# Nanobody mutations against a putative pre-16S rRNA nuclease

The target was a putative pre-16S rRNA nuclease from Bacillota, or possibly one domain of it.

Target sequence: MKAMGLDIGSVTIGVALSDALKMIANAYTVIRYQTEGDEVIQQIVDIIVENEVDEIVIGMPYHMNKDESEGCLRSKRFKEAIEKKIKVKISFMDERLSTVSAQKSLIDFDLSRKKRKKIVDKIAATIILQNYLDARK

Starting nanobody, numbered sequentially along the chain: QVQLVQSGGGLVQAGGSLRLSCAASVRLSSFLSIGWYRQAPGKQRELVADIISGDEEIYADSGKGRFTISRDNAKNTVYLQMNRLKPEDTAVYYCHALWLGGGFRSAWGQGTQVTVSS

Here is the predicted structure of the unmutated complex.
């Protein structure tokens, strides 16, 4: 049984999957969508079933002052919608610290701040999932 | 182990063109970024051009409009086309790749000299 990480944006959803031992997170796909609805939720459910996923972590993009953003409300809506269709454990993880830590790790590679942000944005779901897996060890 | 093998480069007169190549030992889709840096004598290494996550191209101002990064996924190769070369483009050019493998990892190509004479 695998774990899945979700980075739910307004028009895209980053998806990461773990190995069967839940040790290493890997990027899996990006779902593009225009409206929140059954179609995008069913795509997520199809990935859950096809890959035998039994737990999910969803990123919570809190503001730096820890107030909930529109992205946090969206993540909660997706959790509720997924739970209506399939029984799976869903957790949230604060993605502010995960992405800040990833950007700091990239400083050692002599990359501009703009490039570091672009890279982190592309792999956010993978970072969220990996930090979730690491924290429970 | 990721290896980057560079080819191309050499001596060219100002106004001329060169194409640099960088062949990777793995598929280009494995990289978070792959691109080109250069280092002139007595100067810090600087970005020239980069492809991020397979699609987004970034160019440094110094070569913008003259340099084009491209790729051939079938050959696992990235190219830098340099047109209208200037003496200030003289440098050692390095291919660089970044990927995620249990942490951030990177590799550099061996470097190739580009010399632009006036």
């Amino acid at each position: 049984m695998k774990a899945m990480g979700l980075d739910i944006g307004s028009v895209t959803i980053g998806v990461a999957l773990s190995d069967a031992l839940k040790m290493i997170a890997n990027a899996y796909t990006v779902i593009r969508y225009q409206t929140e609805g059954d179609e995008v939720i069913q795509q997520i459910v199809d990935i859950i079933v096809e890959n035998e996923v039994d737990e999910i972590v969803i990123g919570m993009p809190y503001h730096m002052n820890k107030d909930e953003s529109e992205g946090c409300l969206r993540s909660k809506r997706f959790k509720e919608a997924i739970e209506k269709k399939i029984k799976v454990k869903i957790s949230f993880m604060d993605e502010r610290l995960s992405t800040v830590s990833a950007q700091k790790s990239l400083i050692d590679f002599d990359l501009s701040r703009k490039k570091r942000k672009k890279i982190v944005d592309k792999i956010a779901a993978t970072i969220i999932l990996q930090n979730y897996l690491d924290a429970r060890k | 182990q990721v290896q980057l093998v560079q080819s191309g480069g050499g001596l060219v007169q100002a106004g001329g063109s060169l194409r640099l190549s960088c062949a990777a030992s793995v598929r280009l889709s494995s990289f978070l970024s792959i691109g080109w840096y250069r280092q002139a004598p007595g100067k810090q290494r600087e970005l020239v051009a980069d492809i991020i996550s397979g699609d987004e191209e970034i160019y440094a101002d110094s070569g913008k409009g003259r340099f084009t990064i491209s790729r051939d996924n079938a050959k696992n190769t990235v190219y830098l086309q340099m047109n209208r070369l200037k003496p200030e483009d003289t440098a050692v050019y390095y291919c660089h790749a970044l990927w995620l493998g249990g942490g951030f990892r990177s590799a550099w190509g061996q470097g190739t000299q580009v010399t632009v004479s006036s």

Nothing was measured in the lab: every structure and every outcome here was computed.

## L100F and S106H

The first mutant changed two CDR3 residues of the starting nanobody, the initial baseline. L100 only grazed the target's T126, while S106 rested against the target's F109. Together, L100F and S106H gave a gain in predicted affinity and became the new baseline.

F100 lay across I123, T126, I127 and Q130 on a target helix, and H106 kept the contact with F109. The binder's F104 also picked up the target's I119 and let go of S105. The phenyl ring probably helped by covering nonpolar surface that leucine had missed, although the two mutations were not tested separately.

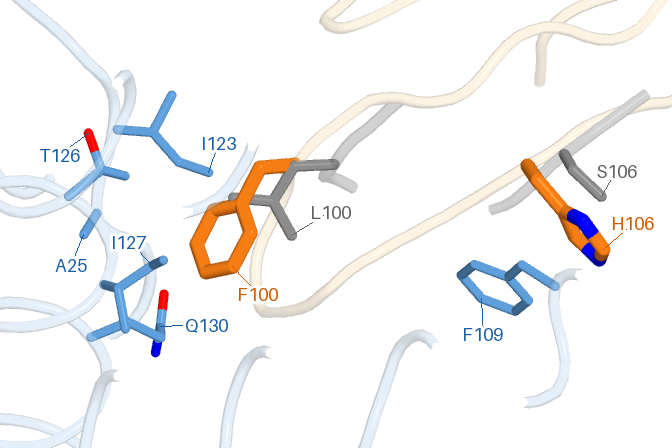
L100F and S106H beside target residues F109, I123, T126, I127 and Q130, with old side chains in gray, new ones in orange and the target's residues in blue. Each close-up shows one of several predicted models, with close polar atoms joined by dashes; the text goes by what most predictions agree on, which may be fewer bonds.

## L32F, I52V and F100D

L32 in CDR1 touched the target's I119 and I123, I52 in CDR2 touched its K115, and F100 covered the patch from I123 to Q130. With L32F, I52V and F100D included, the binder was predicted to fall far short of the baseline.

No reliable binding pose emerged. Aspartate would have put a charge against two target isoleucines, and phenylalanine may have been too bulky at position 32, but either explanation remained an inference.

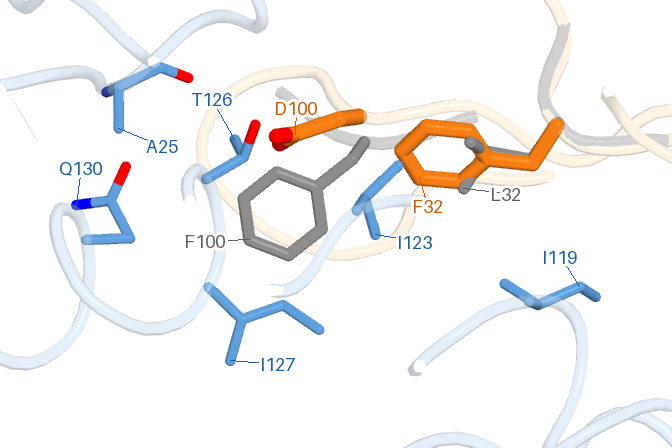
F100D and L32F, laid onto the baseline pose, near target residues I119, I123, T126, I127 and Q130.

## F104Y

F104 in CDR3 sat among the target's A102, L106, F109, I119 and I123. With F104Y, the modelled complex seemed far more loosely bound.

The mutant could not be placed on the target with confidence, although it differed by just one hydroxyl group. A buried hydroxyl needs both room and a hydrogen-bond partner, and this hydrophobic pocket probably lacked one or both.

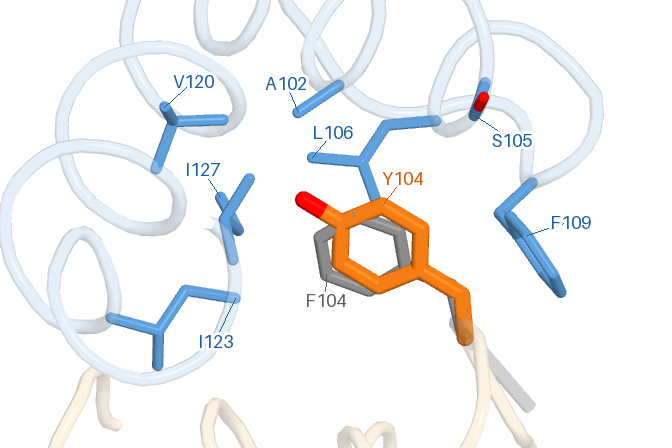
F104Y among target residues A102, S105, L106, F109, I123 and I127.

## I52V

This mutant took one carbon from I52, the CDR2 residue lying against the target's K115. I52V did essentially nothing to predicted binding, and the baseline was kept.

V52 still reached K115, while the binder's L98 lost touch with the target's I119. The shorter branched side chain apparently served as well, which suggested that L32F, F100D or both had caused the earlier triple mutant's loss.

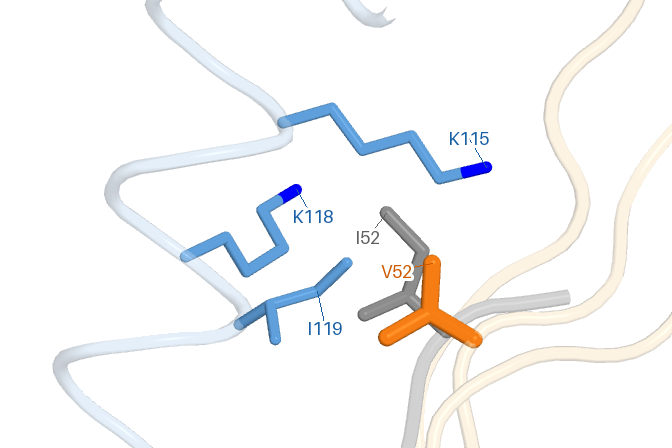
I52V beside target residues K115, K118 and I119.

## G102E and F104Y

G102 in CDR3 only brushed the target's I24 and Q130, whereas F104 filled the hydrophobic pocket. G102E and F104Y left the binder's predicted hold far looser than the baseline's.

The pose was too uncertain to interpret. F104Y had caused a large loss by itself, so this mutant said little about glutamate at 102, except that it did not rescue the tyrosine.

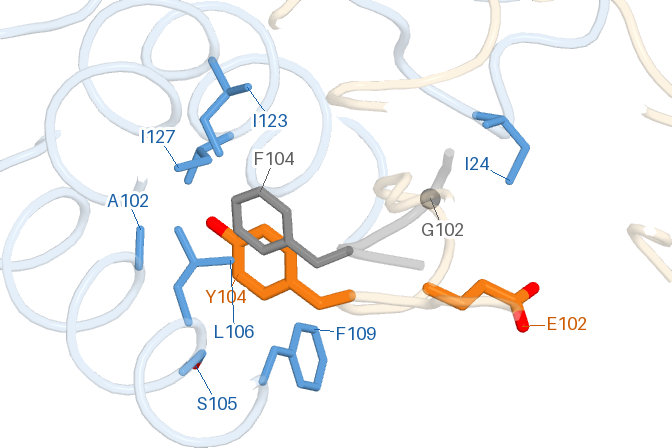
F104Y and G102E with target residues I24, A102, L106, F109, I123 and I127.

## S33G, D50H and F100R

Two of these positions held the target's K115: S33 in CDR1 through a hydrogen bond, and D50 in CDR2 through a salt bridge. F100 lay on the patch around the target's I127. Combining S33G, D50H and F100R brought a large loss in predicted affinity.

No dependable pose was found. Glycine removed a hydroxyl, histidine removed the negative charge facing the lysine, and arginine brought a positive charge to a largely nonpolar surface. Any of these could have contributed.

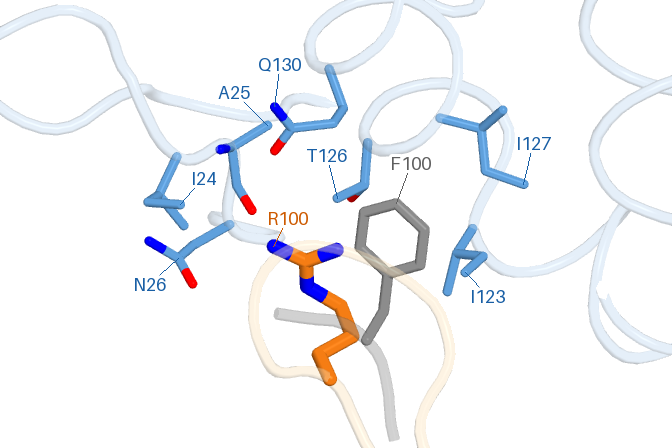
F100R, laid onto the baseline pose, near target residues I123, T126, I127 and Q130.

## D50E, F100L and G102E

The binder's D50 paired with the target's K115, F100 spanned I123 to Q130, and G102 skimmed I24 and Q130. Carrying D50E, F100L and G102E, the binder was expected to underperform the baseline.

Its placement on the target was again uncertain. Glutamate preserved the charge at 50 but may have been too long for the same salt bridge. Leucine at 100 had made little contact in the starting design, and losing glycine at 102 could have strained the loop. These possibilities could not be separated.

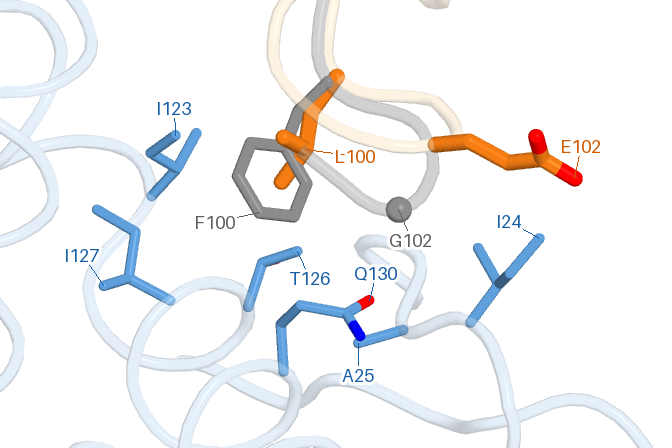
F100L and G102E near target residues I24, I123, T126, I127 and Q130.

## L32W

L32 in CDR1 nestled against the target's I119 and I123. With L32W alone, the predicted complex seemed much more weakly bound.

No trustworthy pose remained. Tryptophan is hydrophobic too, so size and shape were the likelier problem, with little room for an indole against the target helix. That reading also fitted the large loss in the mutant containing L32F.

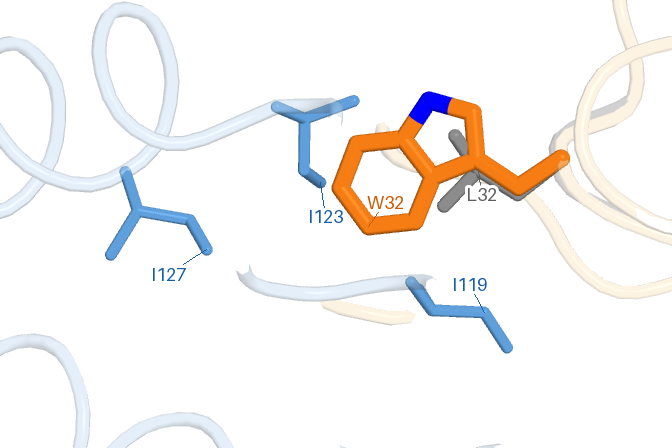
L32W, laid onto the baseline pose, against target residues I119, I123 and I127.

## G101L

G101 in CDR3 made only glancing contact with the target's I24. G101L improved predicted binding and was carried into the baseline.

L101 still hardly touched I24, so the contacts did not explain the gain. Replacing glycine may have restricted the loop that presents F100 and F104.

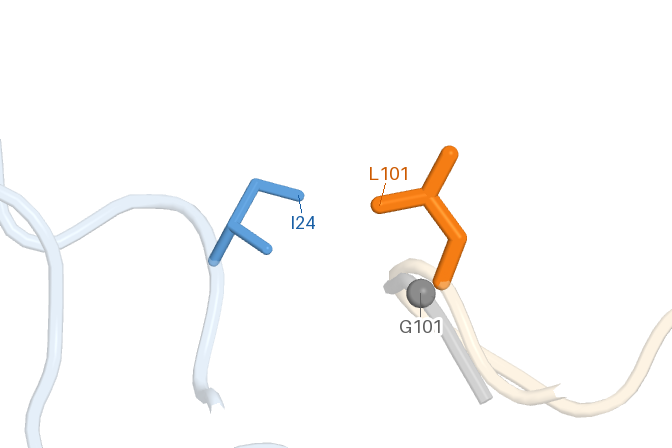
G101L beside the target's I24.

## H106L

H106 in CDR3 lay against the ring of the target's F109. H106L left the computed hold looser than the baseline's.

L106 on the binder kept that contact, and the binder's H96 gained a hydrogen bond to the target's K115. Neither accounted for the loss. Position 106 may be partly exposed and better suited to a polar side chain, even with an aromatic neighbor.

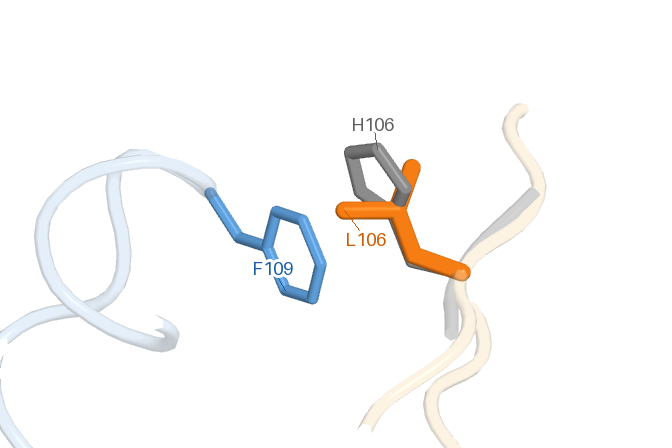
H106L beside the target's F109.

## E56R and F100I

E56 in CDR2 formed a salt bridge with the target's K118, and F100 covered I123, T126, I127 and Q130. E56R with F100I produced a steep drop in predicted affinity.

The mutant had no well-defined pose. Arginine would have replaced attraction to K118 with repulsion, while isoleucine lacked the reach and flat face of phenylalanine. Both were plausible causes.

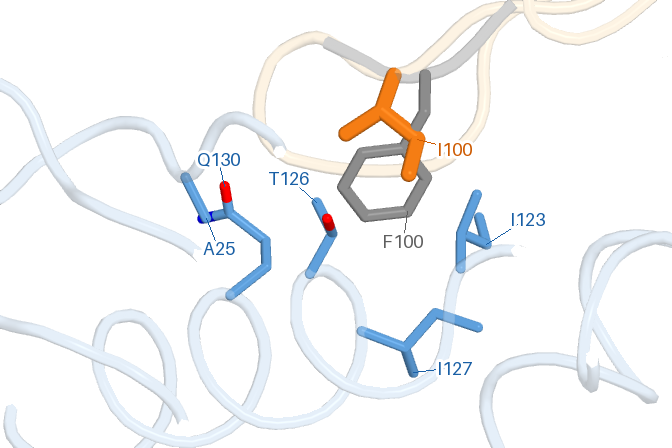
F100I near target residues I123, T126, I127 and Q130.

## S53W and H106I

S53 in CDR2 touched the target's K122, and H106 touched its F109. With S53W and H106I in place, the binder was predicted to trail the baseline.

W53 reached I123 as well as K122, and I106 stayed on F109, so the added contact did not translate into a better result. The loss echoed H106L, another aliphatic replacement at 106, although the bulky tryptophan may have shared responsibility.

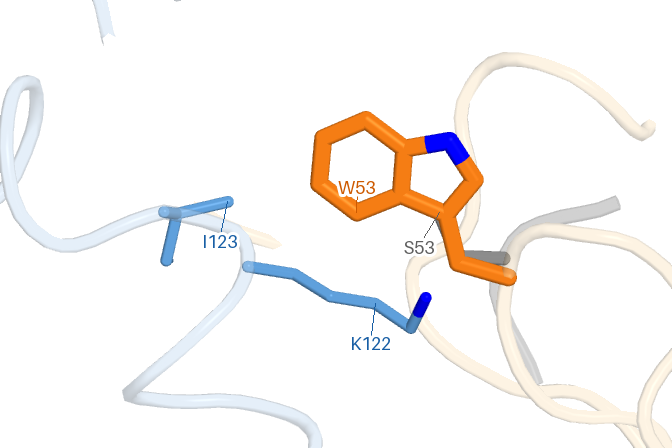
S53W beside target residues K122 and I123.

## I52Q, F100H and F104L

In this baseline, the binder's I52 touched the target's K118, and F100 held its usual patch. F104 contacted A102, L106, F109, I119, I123 and I127. With I52Q, F100H and F104L, the modelled complex seemed far less tightly bound.

No convincing pose was obtained. Two hydrophobic positions had become polar, and leucine probably underfilled the pocket occupied by F104. The share of each mutation was unknown.

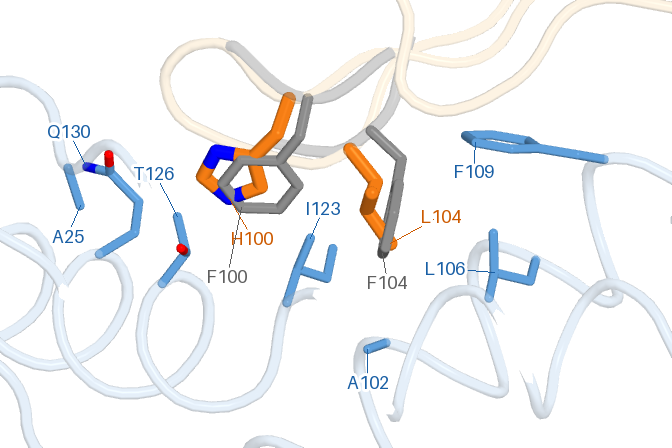
F104L and F100H with target residues A102, L106, F109, I123, T126 and Q130.

## R105H

R105 in CDR3 lay at the edge of the interface, scarcely touching the target's F109. R105H strengthened predicted binding and joined the baseline.

H105 was just as peripheral, so the contacts offered no explanation. Shedding a positive charge may have helped near a target face rich in lysines.

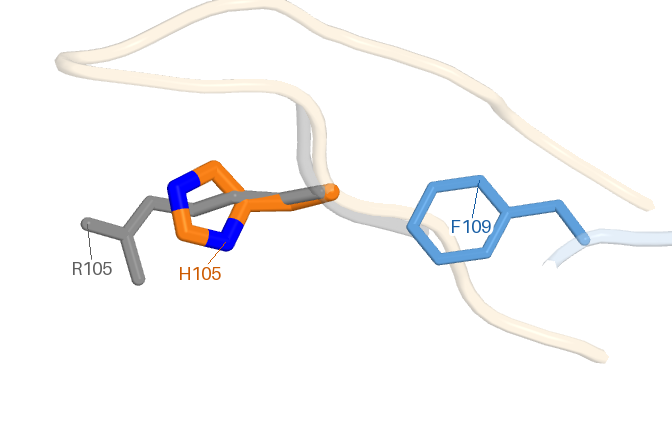
R105H near the target's F109.

## S33R, I58Y and F100L

The binder's S33 hydrogen-bonded to the target's K115, I58 in CDR2 leaned on K118, and F100 spanned I123 to Q130. S33R, I58Y and F100L left the predicted grip weaker than the baseline's.

R33 instead bonded to the backbone of the target's F109 and touched L111. Y58 lay against K115 and hydrogen-bonded to K118, while the binder's I52 gained K115 and I119. However, L100 reached only I123 and T126, and L98 in CDR3 lost the target's L106, L111 and I119. The new contacts apparently did not make up for the lost hydrophobic packing, though no single mutation could be blamed.

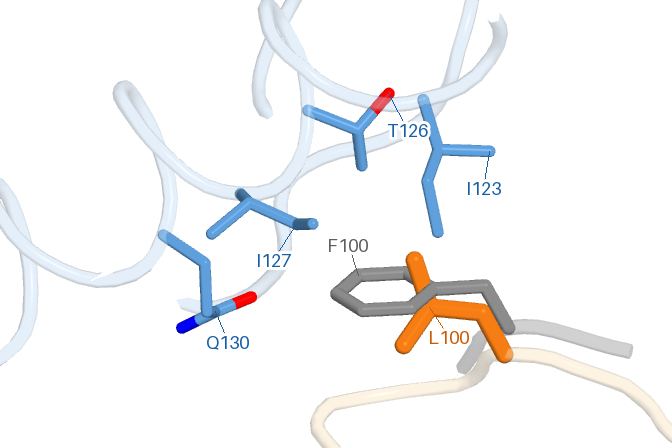
F100L beside target residues I123, T126, I127 and Q130.

## S30D and E56D

S30 in CDR1 had no consistent contact with the target, while E56 formed its salt bridge with K118. S30D with E56D left predicted affinity about level with the baseline, and neither was adopted.

D30 also stayed clear of the target. D56 paired with the target's K122 instead of K118, and the binder's I52 gained contact with both lysines. Exchanging one salt bridge for another probably explained the even result.

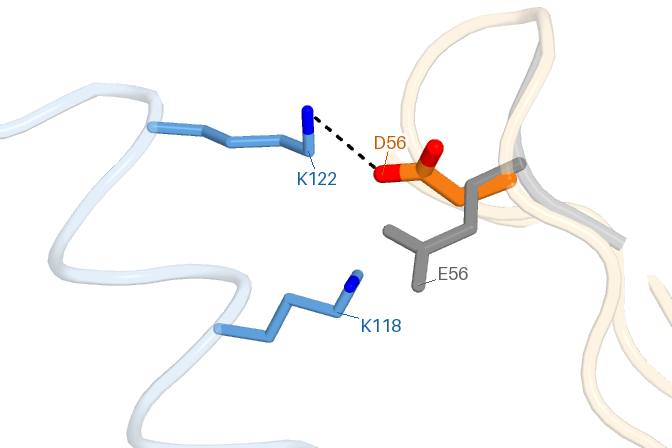
E56D with target residues K118 and K122.

## S53G, E57L and H106Q

In CDR2, S53 touched the target's K122 and E57 had no lasting target contact, while H106 in CDR3 rested on F109. With S53G, E57L and H106Q included, the binder was predicted to outbind the baseline, and all three were kept.

G53 only grazed K122, L57 made no steady contact, and Q106 remained on F109. The binder's I58 lost the target's K118, and F104 lost a contact with S105. These changes did not explain the gain. Glutamine fitted the idea that 106 suits polar residues, but none of the three mutations could be credited alone.

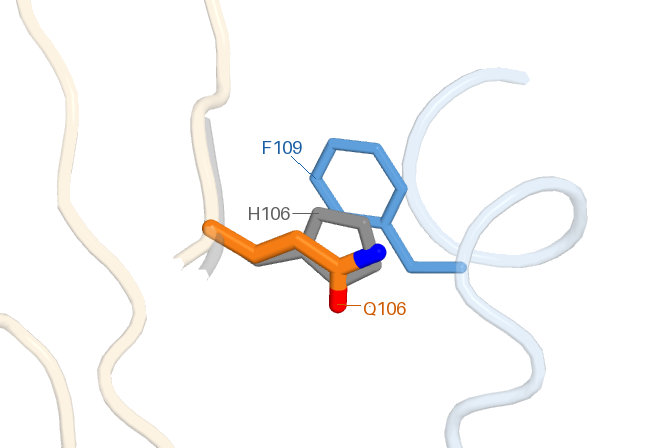
H106Q beside the target's F109.

## The final design

That mutant was the best overall, with a confidently modelled interface and far stronger predicted binding than the starting nanobody. It carried S53G, E57L, L100F, G101L, R105H and S106Q, the last by way of histidine.

Final sequence: QVQLVQSGGGLVQAGGSLRLSCAASVRLSSFLSIGWYRQAPGKQRELVADIIGGDELIYADSGKGRFTISRDNAKNTVYLQMNRLKPEDTAVYYCHALWFLGGFHQAWGQGTQVTVSS

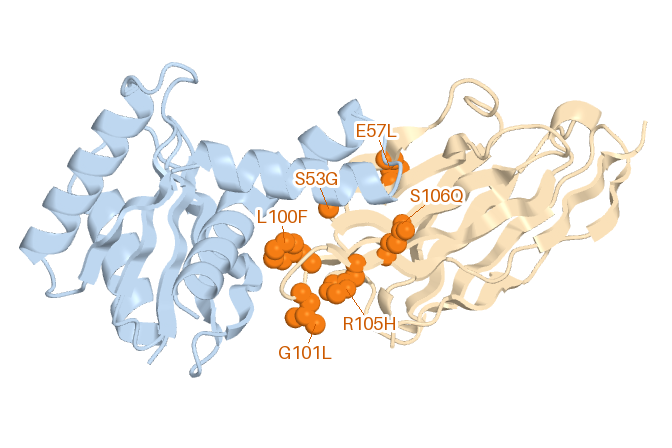
The whole final complex, with the target in pale blue, the binder in pale orange and side chains that differ from the start as orange spheres.

## What the predictions favored on this target

The predictions favored a closely fitted hydrophobic core against the target's helices. The binder's F104 filled the pocket formed by A102, L106, F109, I119, I123 and I127, where even tyrosine was strongly disfavored. L32 suited the target's I119 and I123, where tryptophan did not, and L98 covered L106, F109, L111 and I119. Phenylalanine at 100 spanned I123, T126, I127 and Q130. Every mutant replacing it fared worse, though always alongside other mutations.

Next to that core, the favored designs answered the target's lysines with polar and acidic side chains: S33 and D50 for K115, and E56 for K118. Aspartate at 56 and valine at 52 were tolerated without benefit. At the margins, the predictions preferred leucine at 101 and histidine at 105, for reasons the contacts did not reveal, and histidine or glutamine over aliphatic residues at 106.

The changes to avoid, on these predictions, were extra bulk at 32, a hydroxyl at 104 and leucine at 106. With less certainty, the same went for smaller, polar or charged residues at 100 and positive charges facing the target's lysines.